Student: The target is soluble cytochrome b562 from Enterobacterales: MKDKNIDSFKKDLSSFKQSAQEAQRTSVTGNDKATFDSGMKQLLDEVNVVEATAEQKGLAPAQQEAKKLRDIMAQFHTKLGV

The starting design is a 73-residue minibinder: SKEEHAALLKIAVDLISDLIEFLSYLVRNQEAAGDDPKDVEKIKKAIRKFKALRKKVRKEIKQLEKDIAAANS

Backbone model:
């Protein structure tokens, strides 16, 4: 029987990834573009891991994997000073 | 479980909020630097999409918490 929570979660992740990719397609000057692009890539890579984990192993393992997203964002926020 | 789903969505909301804050910072810097308005508009569009997604996800969290509370009462 299909888990509707996983389907809803996957849909939200797809929307997040699309929006993040749009942000990456901007041309940024006078800023830490390299730092932004690197942090975004790390986030998107880990989002893909979380999505795959939810698909393959379920929401509990995905929750544990998603804790890494908080660590990545904290580093990203710190490096950019915002 | 619904608890696990809500926890994942709460992480997503935190991420979206941080990205909105950062993208808003980029908009201010690009406008101050006199950057191409087309580039600034692309960032503003991304901000609008993240705000819409955050609103949707917050509604989903609220429903999950309501369902969890009902199950635990």
């Amino acid at each position: 029987m299909k888990d509707k929570n996983i389907d809803s979660f996957k849909k939200d992740l797809s929307s997040f990834k699309q929006s993040a990719q749009e942000a990456q397609r901007t041309s940024v000057t006078g800023n830490d573009k390299a730092t932004f692009d690197s942090g975004m890539k790390q986030l998107l890579d880990e989002v893909n891991v979380v999505e795959a984990t939810a698909e393959q192993k379920g929401l509990a393992p995905a929750q544990q994997e998603a804790k890494k997203l908080r660590d990545i964002m904290a580093q990203f926020h710190t490096k950019l000073g915002v | 479980s619904k608890e696990e789903h809500a926890a994942l969505l709460k992480i997503a909301v935190d991420l979206i909020s941080d990205l909105i804050e950062f993208l808003s910072y980029l908009v201010r810097n690009q406008e101050a630097a006199g950057d191409d308005p087309k580039d600034v508009e692309k960032i503003k569009k991304a901000i609008r999409k993240f705000k819409a997604l955050r609103k949707k996800v917050r509604k989903e969290i609220k429903q999950l918490e309501k369902d969890i509370a009902a199950a635990n009462s």

How does it sit on the target?

Tutor: All structures and binding effects here are computed estimates, untested by experiment. The binder lays two helices against a mostly helical surface. Its first supplies L8, I11, L15, L19 and F22 to a hydrophobic stretch running from target F9 and L59 past M73 to F36 and L80. Its second puts F50 and L53 against target F16. Binder D14 and K49 form salt bridges with target R70 and E22, respectively.

Student: The first candidate has F to I at position 22 and D to P at position 35. What happens?

Tutor: Binder F22 rests against target F36, F76, L80 and V82, while D35, in the binder's loop, has no lasting partner. Predicted binding is improved, making this the incumbent, the best design so far and the base for further mutations. The isoleucine exchanges target V82 for H77, and the proline stays clear. A compact branched side chain may fit this patch better, though the proline could also matter by stiffening the loop.

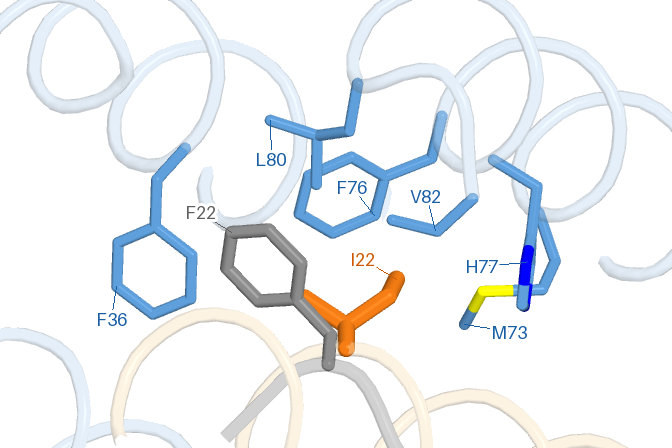
F to I at position 22, with the old side chain gray, the new one orange, and target residues including F36, F76, H77 and L80 blue. Only one of the repeated predictions is pictured each time, with dashes for its possible hydrogen bonds; the text counts only contacts that most of the models share.

Student: What about K to M at position 2, A to L at position 12 and K to Q at position 42?

Tutor: Binder K2 grazes target N5, the alanine has no steady contact, and binder K42 lies on target T26. The modelled interface improves greatly, and all three are kept. The leucine reaches target D12 and F16, while the other two retain their partners. Filling empty space beside an aromatic ring is a plausible cause, although that mutation isn't isolated.

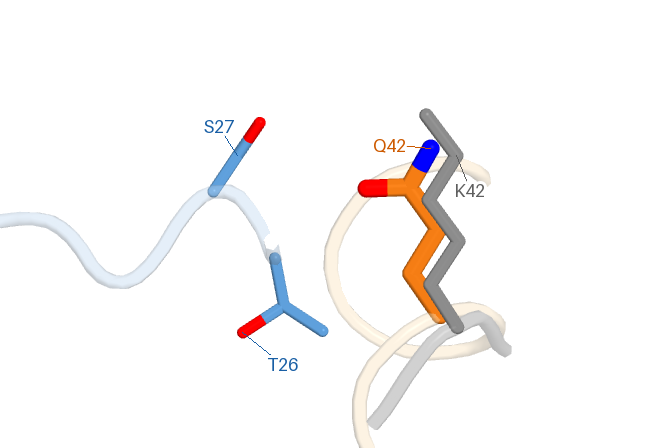
K to Q at position 42, with target T26 and S27.

Student: And H to K at position 5, L to A at position 8 and Y to R at position 25?

Tutor: The histidine touches target N5 and L59, the leucine nestles among F9, L59, A62 and Q63, and the tyrosine meets D32 and V82. Predicted affinity is much lower, so the incumbent stays. The lysine hydrogen-bonds to target S8, but alanine loses L59 and A62, and arginine only brushes G81. Lost packing at both ends of the helix probably contributes.

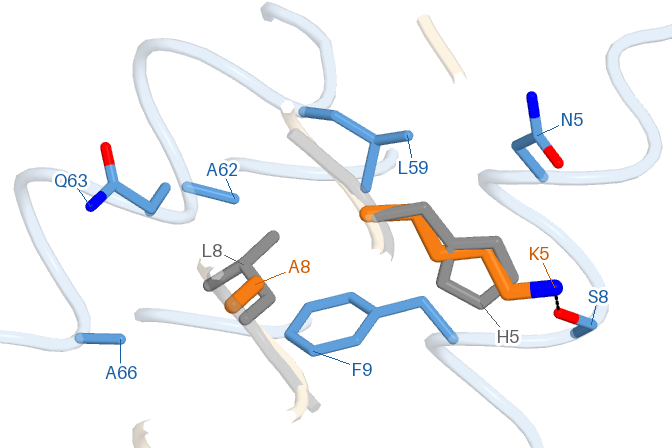
L to A at position 8 and H to K at position 5, with target N5, S8, F9 and L59.

Student: Suppose H to K at position 5 comes with I to F at position 22 and V to L at position 57?

Tutor: The histidine hydrogen-bonds to target N5, the isoleucine contacts F36, F76, H77 and L80, and the valine touches D12. Predicted binding is reduced. Lysine again finds target S8 and leucine stays on D12, but phenylalanine loses F76 and H77. That fits a preference for isoleucine there, though the other mutations may share the blame.

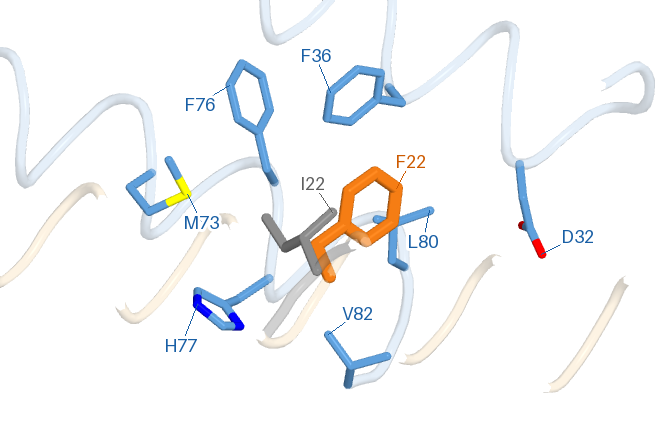
I to F at position 22, with target F36, F76, H77 and L80.

Student: What does V to F at position 57 do alone?

Tutor: The valine, on the second helix, lies against target D12. Predicted affinity is higher, and this candidate becomes the incumbent. The ring has the same partner, while binder H5 gains packing with target S8 and F9 and a hydrogen bond to D12. Some other packing is lost, so the benefit may come from how the larger side chain resettles its surroundings.

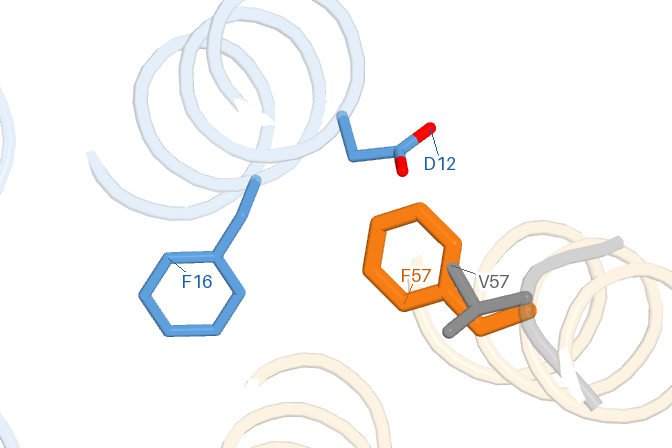
V to F at position 57, with target D12 and F16.

Student: How about L to V at position 15 with D to Y at position 39?

Tutor: The leucine touches target F16, L69 and M73, and the aspartate hydrogen-bonds to S27. Predicted binding is essentially unchanged, so neither is kept. Valine reaches the same hydrophobic partners, which may explain the tolerance, and tyrosine rests on target S27 without the bond.

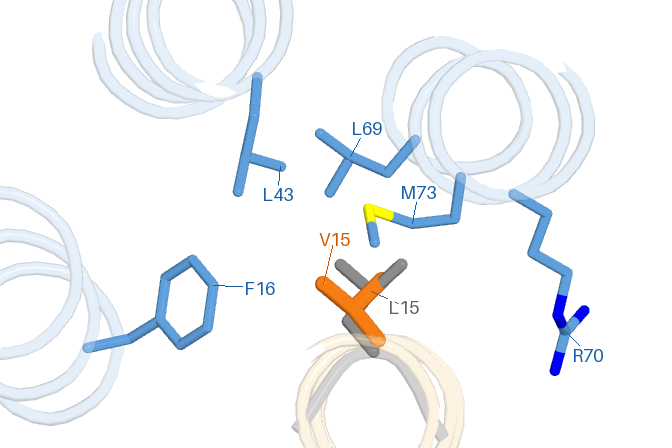
L to V at position 15, with target F16, L69 and M73.

Student: What follows from S to L at position 1 and I to L at position 22?

Tutor: The serine skims target D3, N5 and L59, and the isoleucine sits among F36, F76, H77 and L80. The modelled interface deteriorates. Binder L1 settles against target D3 and N5, while binder L22 trades target F36 for V82, and binder Y25 loses target D32. Leucine and isoleucine are equal in size, so shape may matter at position 22.

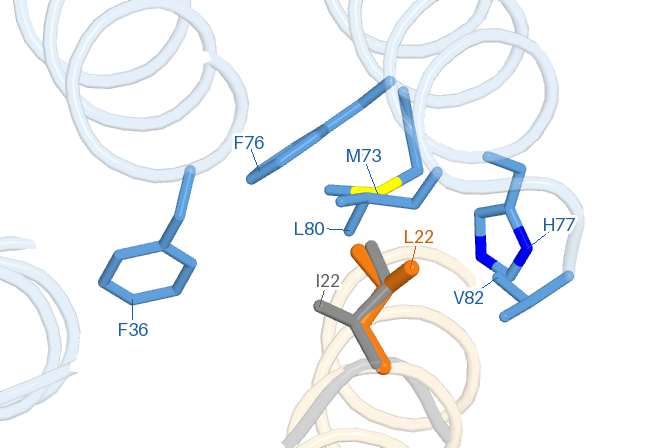
I to L at position 22, with target F36, F76, L80 and V82.

Student: And L to F at position 8 with L to H at position 23?

Tutor: Binder L8 contacts target F9, L59, A62 and Q63, and binder L23 contacts target A23 and F36. This pair lowers predicted affinity. The phenylalanine keeps target F9 but shifts to L13 and A66, and histidine holds only F36. The ring may be too bulky for the leucine's niche, and histidine too polar for its own site.

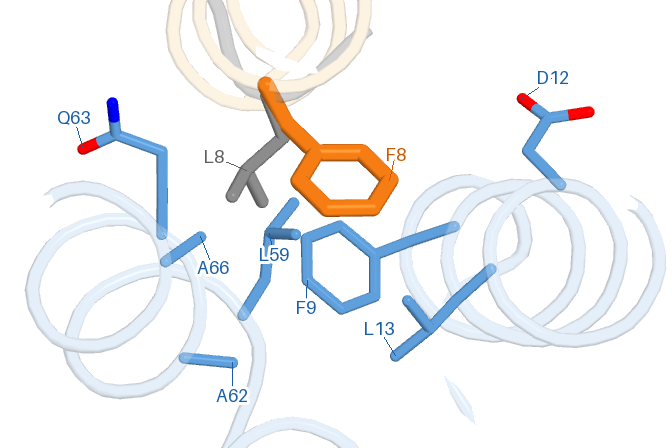
L to F at position 8, with target F9, L13, L59 and A66.

Student: What about L to Y at position 8 with I to V at position 16?

Tutor: The leucine occupies that same niche, and the isoleucine touches target F16. Predicted binding is reduced. Tyrosine hydrogen-bonds to the backbone of target F9 and reaches A66, but leaves L59, A62 and Q63. Valine still meets target F16, so the displaced ring looks the likelier cause.

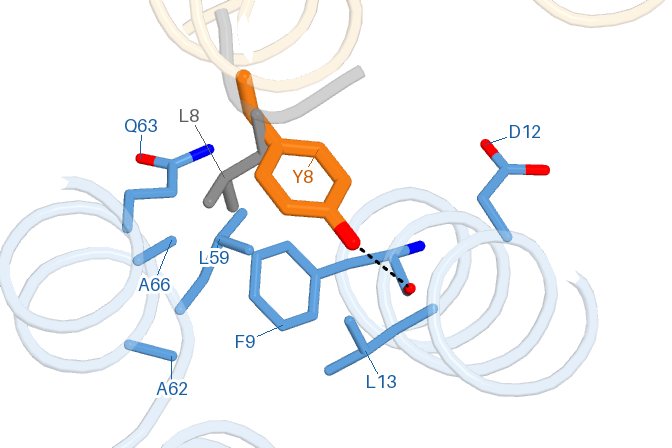
L to Y at position 8, with target F9, L59, Q63 and A66.

Student: Does E to T at position 4 matter?

Tutor: The glutamate leans on target L59 and A60. Predicted affinity stays about level, and the incumbent stands. Threonine keeps target L59 and swaps A60 for Q63, suggesting that this edge position needs no charge.

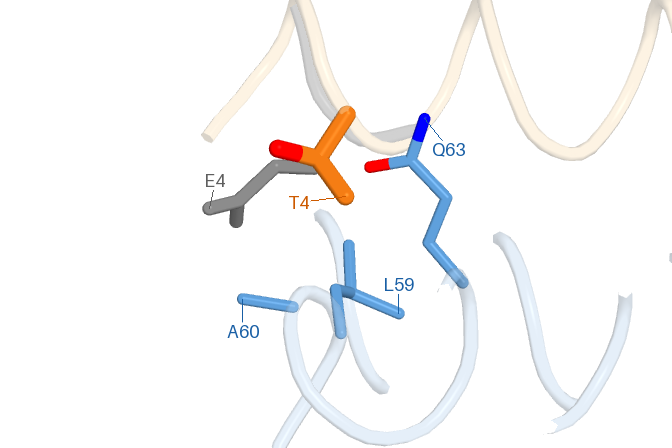
E to T at position 4, with target L59, A60 and Q63.

Student: And E to M at position 60?

Tutor: The glutamate hydrogen-bonds to target S8 but sits near D12, another negative charge. The modelled interface is neither better nor worse. Methionine packs against target D12, removing both the repulsion and the hydrogen bond, and those effects may cancel.

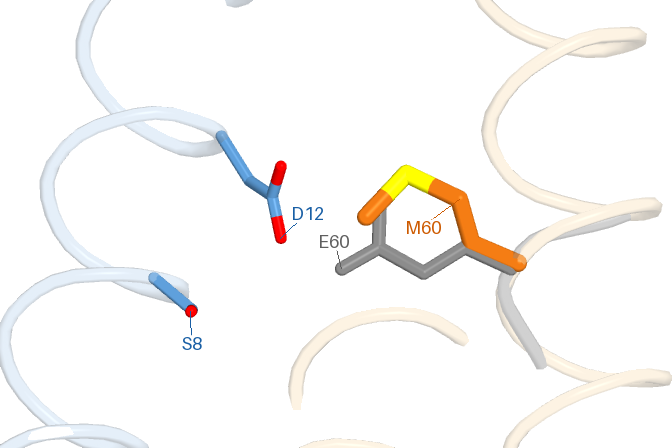
E to M at position 60, with target S8 and D12.

Student: What happens with Q to N at position 42?

Tutor: The glutamine lies on target T26 and hydrogen-bonds to the side chain and backbone of S27. Predicted binding hardly moves. The shorter asparagine loses those bonds and only grazes target T26, so they seem to add little, perhaps because water competes for them.

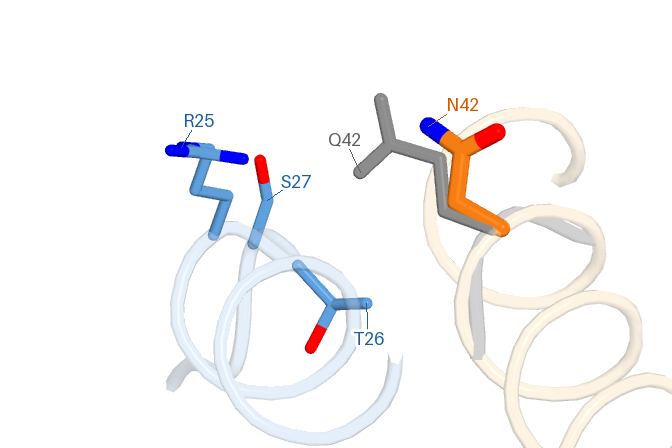
Q to N at position 42, with target R25, T26 and S27.

Student: How do Y to R at position 25, D to Q at position 39 and L to V at position 53 fare?

Tutor: The tyrosine hydrogen-bonds to target D32 and touches V82, the aspartate bonds to S27, and the leucine covers S15 and F16. The modelled interface deteriorates. Arginine leaves target D32 for the backbone of G81, glutamine bonds to the backbone of S27, and valine falls short of F16. Losing either the aromatic ring or the leucine's reach could explain it.

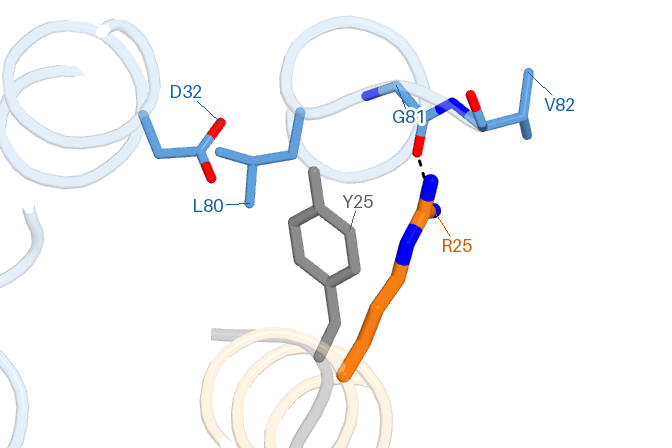
Y to R at position 25, with target D32, G81 and V82.

Student: And E to I at position 4 with I to V at position 16?

Tutor: The glutamate meets target L59 and A60, and the isoleucine meets F16. Predicted affinity is much the same. Both replacements keep those partners, and binder I4 adds target Q63. Since valine seems tolerated at position 16, the earlier loss points more firmly to tyrosine at position 8.

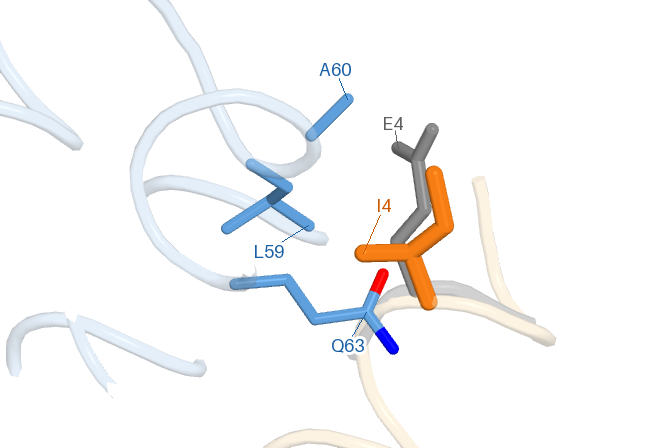
E to I at position 4, with target L59, A60 and Q63.

Student: What about H to Y at position 5, L to V at position 15 and I to V at position 22?

Tutor: The histidine engages target N5, S8, F9 and D12; the leucine F16, L69 and M73; the isoleucine F36, F76, H77 and L80. Predicted binding holds steady, and the incumbent remains. Most contacts survive, though binder V22 loses target F76. Valine branches at the beta carbon as isoleucine does, which may be what position 22 favors.

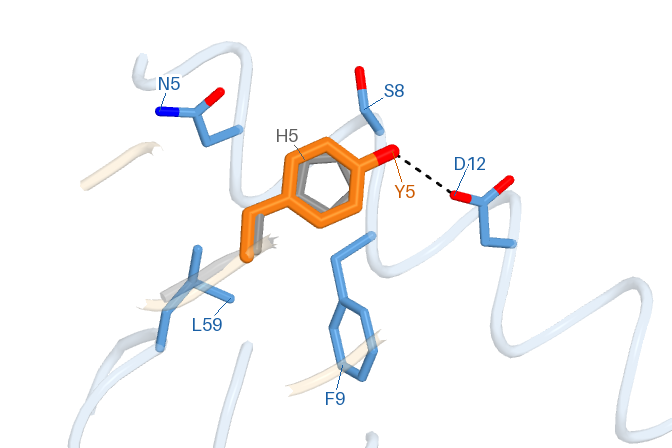
H to Y at position 5, with target N5, S8, F9 and D12.

Student: Take M to L at position 2, L to A at position 12 and L to Y at position 26. What then?

Tutor: The methionine brushes target N5, binder L12 touches target L13 and F16, and binder L26 meets target V28, D32 and F36. Predicted affinity is lower. The new leucine packs against target N5, and tyrosine adds L80 and a bond to the backbone of D32, but alanine scarcely reaches F16. Reopening that gap is the likeliest cost, consistent with the earlier gain when leucine arrives at position 12.

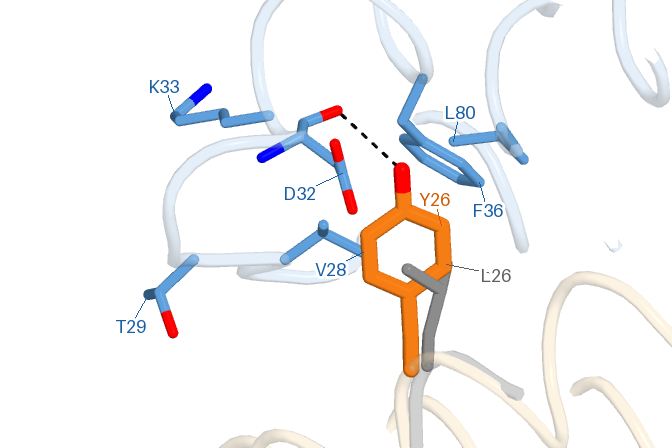
L to Y at position 26, with target V28, D32, F36 and L80.

Student: And N to K at position 29 with P to D at position 35?

Tutor: The asparagine hydrogen-bonds to target D32, and the proline has no regular partner. The modelled interface improves, and both mutations enter the incumbent. Lysine forms a salt bridge with target D32 and a hydrogen bond with N31, while the restored aspartate now bonds to T29. Either or both may help by complementing this polar target loop.

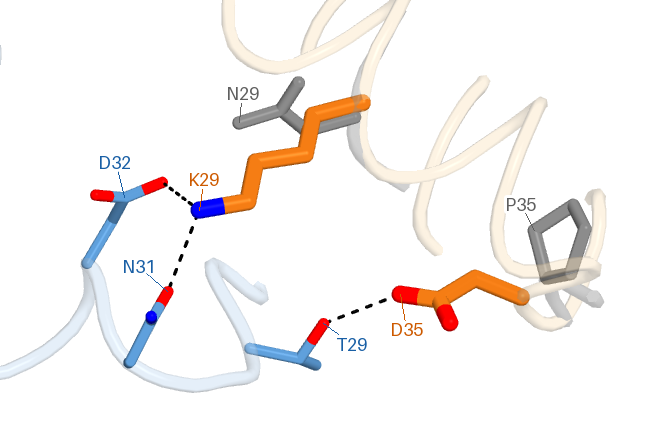
N to K at position 29 and P to D at position 35, with target T29, N31 and D32.

Student: How about L to F at position 8 with D to A at position 35?

Tutor: The leucine sits among target F9, L59, A62 and Q63, and the aspartate bonds to T29. Predicted binding is reduced. The ring again moves toward target L13 and A66, and alanine gives up the loop contact. Both could contribute, but the repeated shift suggests a poor fit for aromatics at position 8.

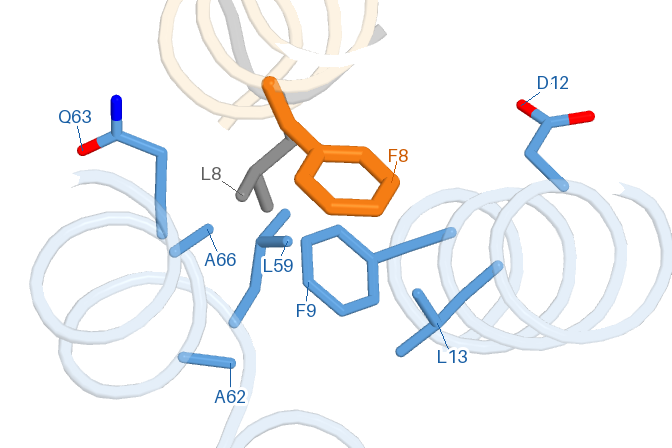
L to F at position 8, with target F9, L13, A62 and A66.

Student: And I to D at position 11 with F to Y at position 50?

Tutor: The isoleucine rests on target A66, and the phenylalanine on F16, S19, A20 and A23. The modelled interface deteriorates sharply. Aspartate hardly reaches target A66, and binder D14 loses its salt bridge to target R70. Tyrosine bonds to the backbone of target S19 and A20 but loses A23. Both put polar groups at packing sites, where shedding water probably costs more than the new bonds repay.

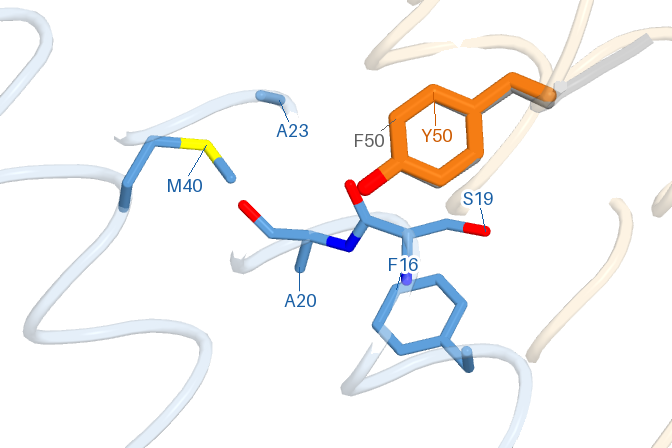
F to Y at position 50, with target F16, S19, A20 and A23.

Student: Which candidate ranks highest overall?

Tutor: The incumbent carrying M2, L12, I22, K29, Q42 and F57, with position 35 back at aspartate. Its modelled interface is confident and far better than the starting one. Its sequence is: SMEEHAALLKILVDLISDLIEILSYLVRKQEAAGDDPKDVEQIKKAIRKFKALRKKFRKEIKQLEKDIAAANS

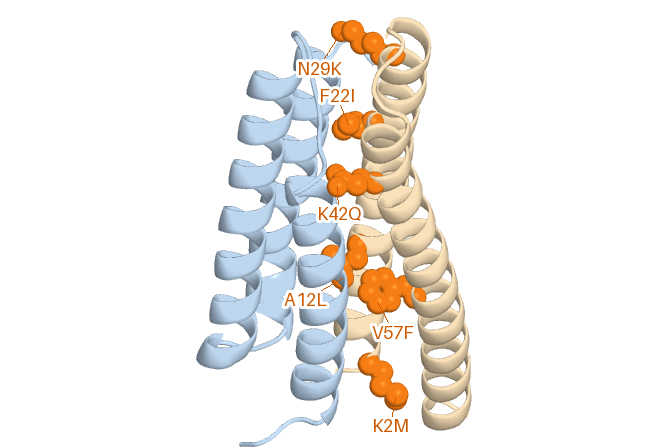
The final complex, with the target pale blue, the binder pale orange and side chains that differ from the start as orange spheres.

Student: So what does this target want from a binder?

Tutor: The predictions favor an aliphatic face on the first helix: leucine at position 8 between target F9 and L59, isoleucine at 11 on target A66, leucine at 12 reaching target F16, and a beta-branched residue at 22 near target H77 and L80. On the second helix they favor phenylalanine at 50 and 57, with leucine at 53. Facing the target loop from T29 to D32, they favor tyrosine at 25, lysine at 29 and aspartate at 35. Of these preferences, only position 57 rests on a lone mutation; the others are inferred from combinations.

Binder positions 4, 15, 16, 39, 42 and 60 appear more forgiving. The predictions argue against alanine at 8 or 12, aromatic rings at 8, leucine or phenylalanine at 22, and polar groups at 11, 23 or 50. Lysine at 5 and arginine at 25 are also suspect. Across these candidates, they favor preserving close hydrophobic packing over trading it for a new hydrogen bond.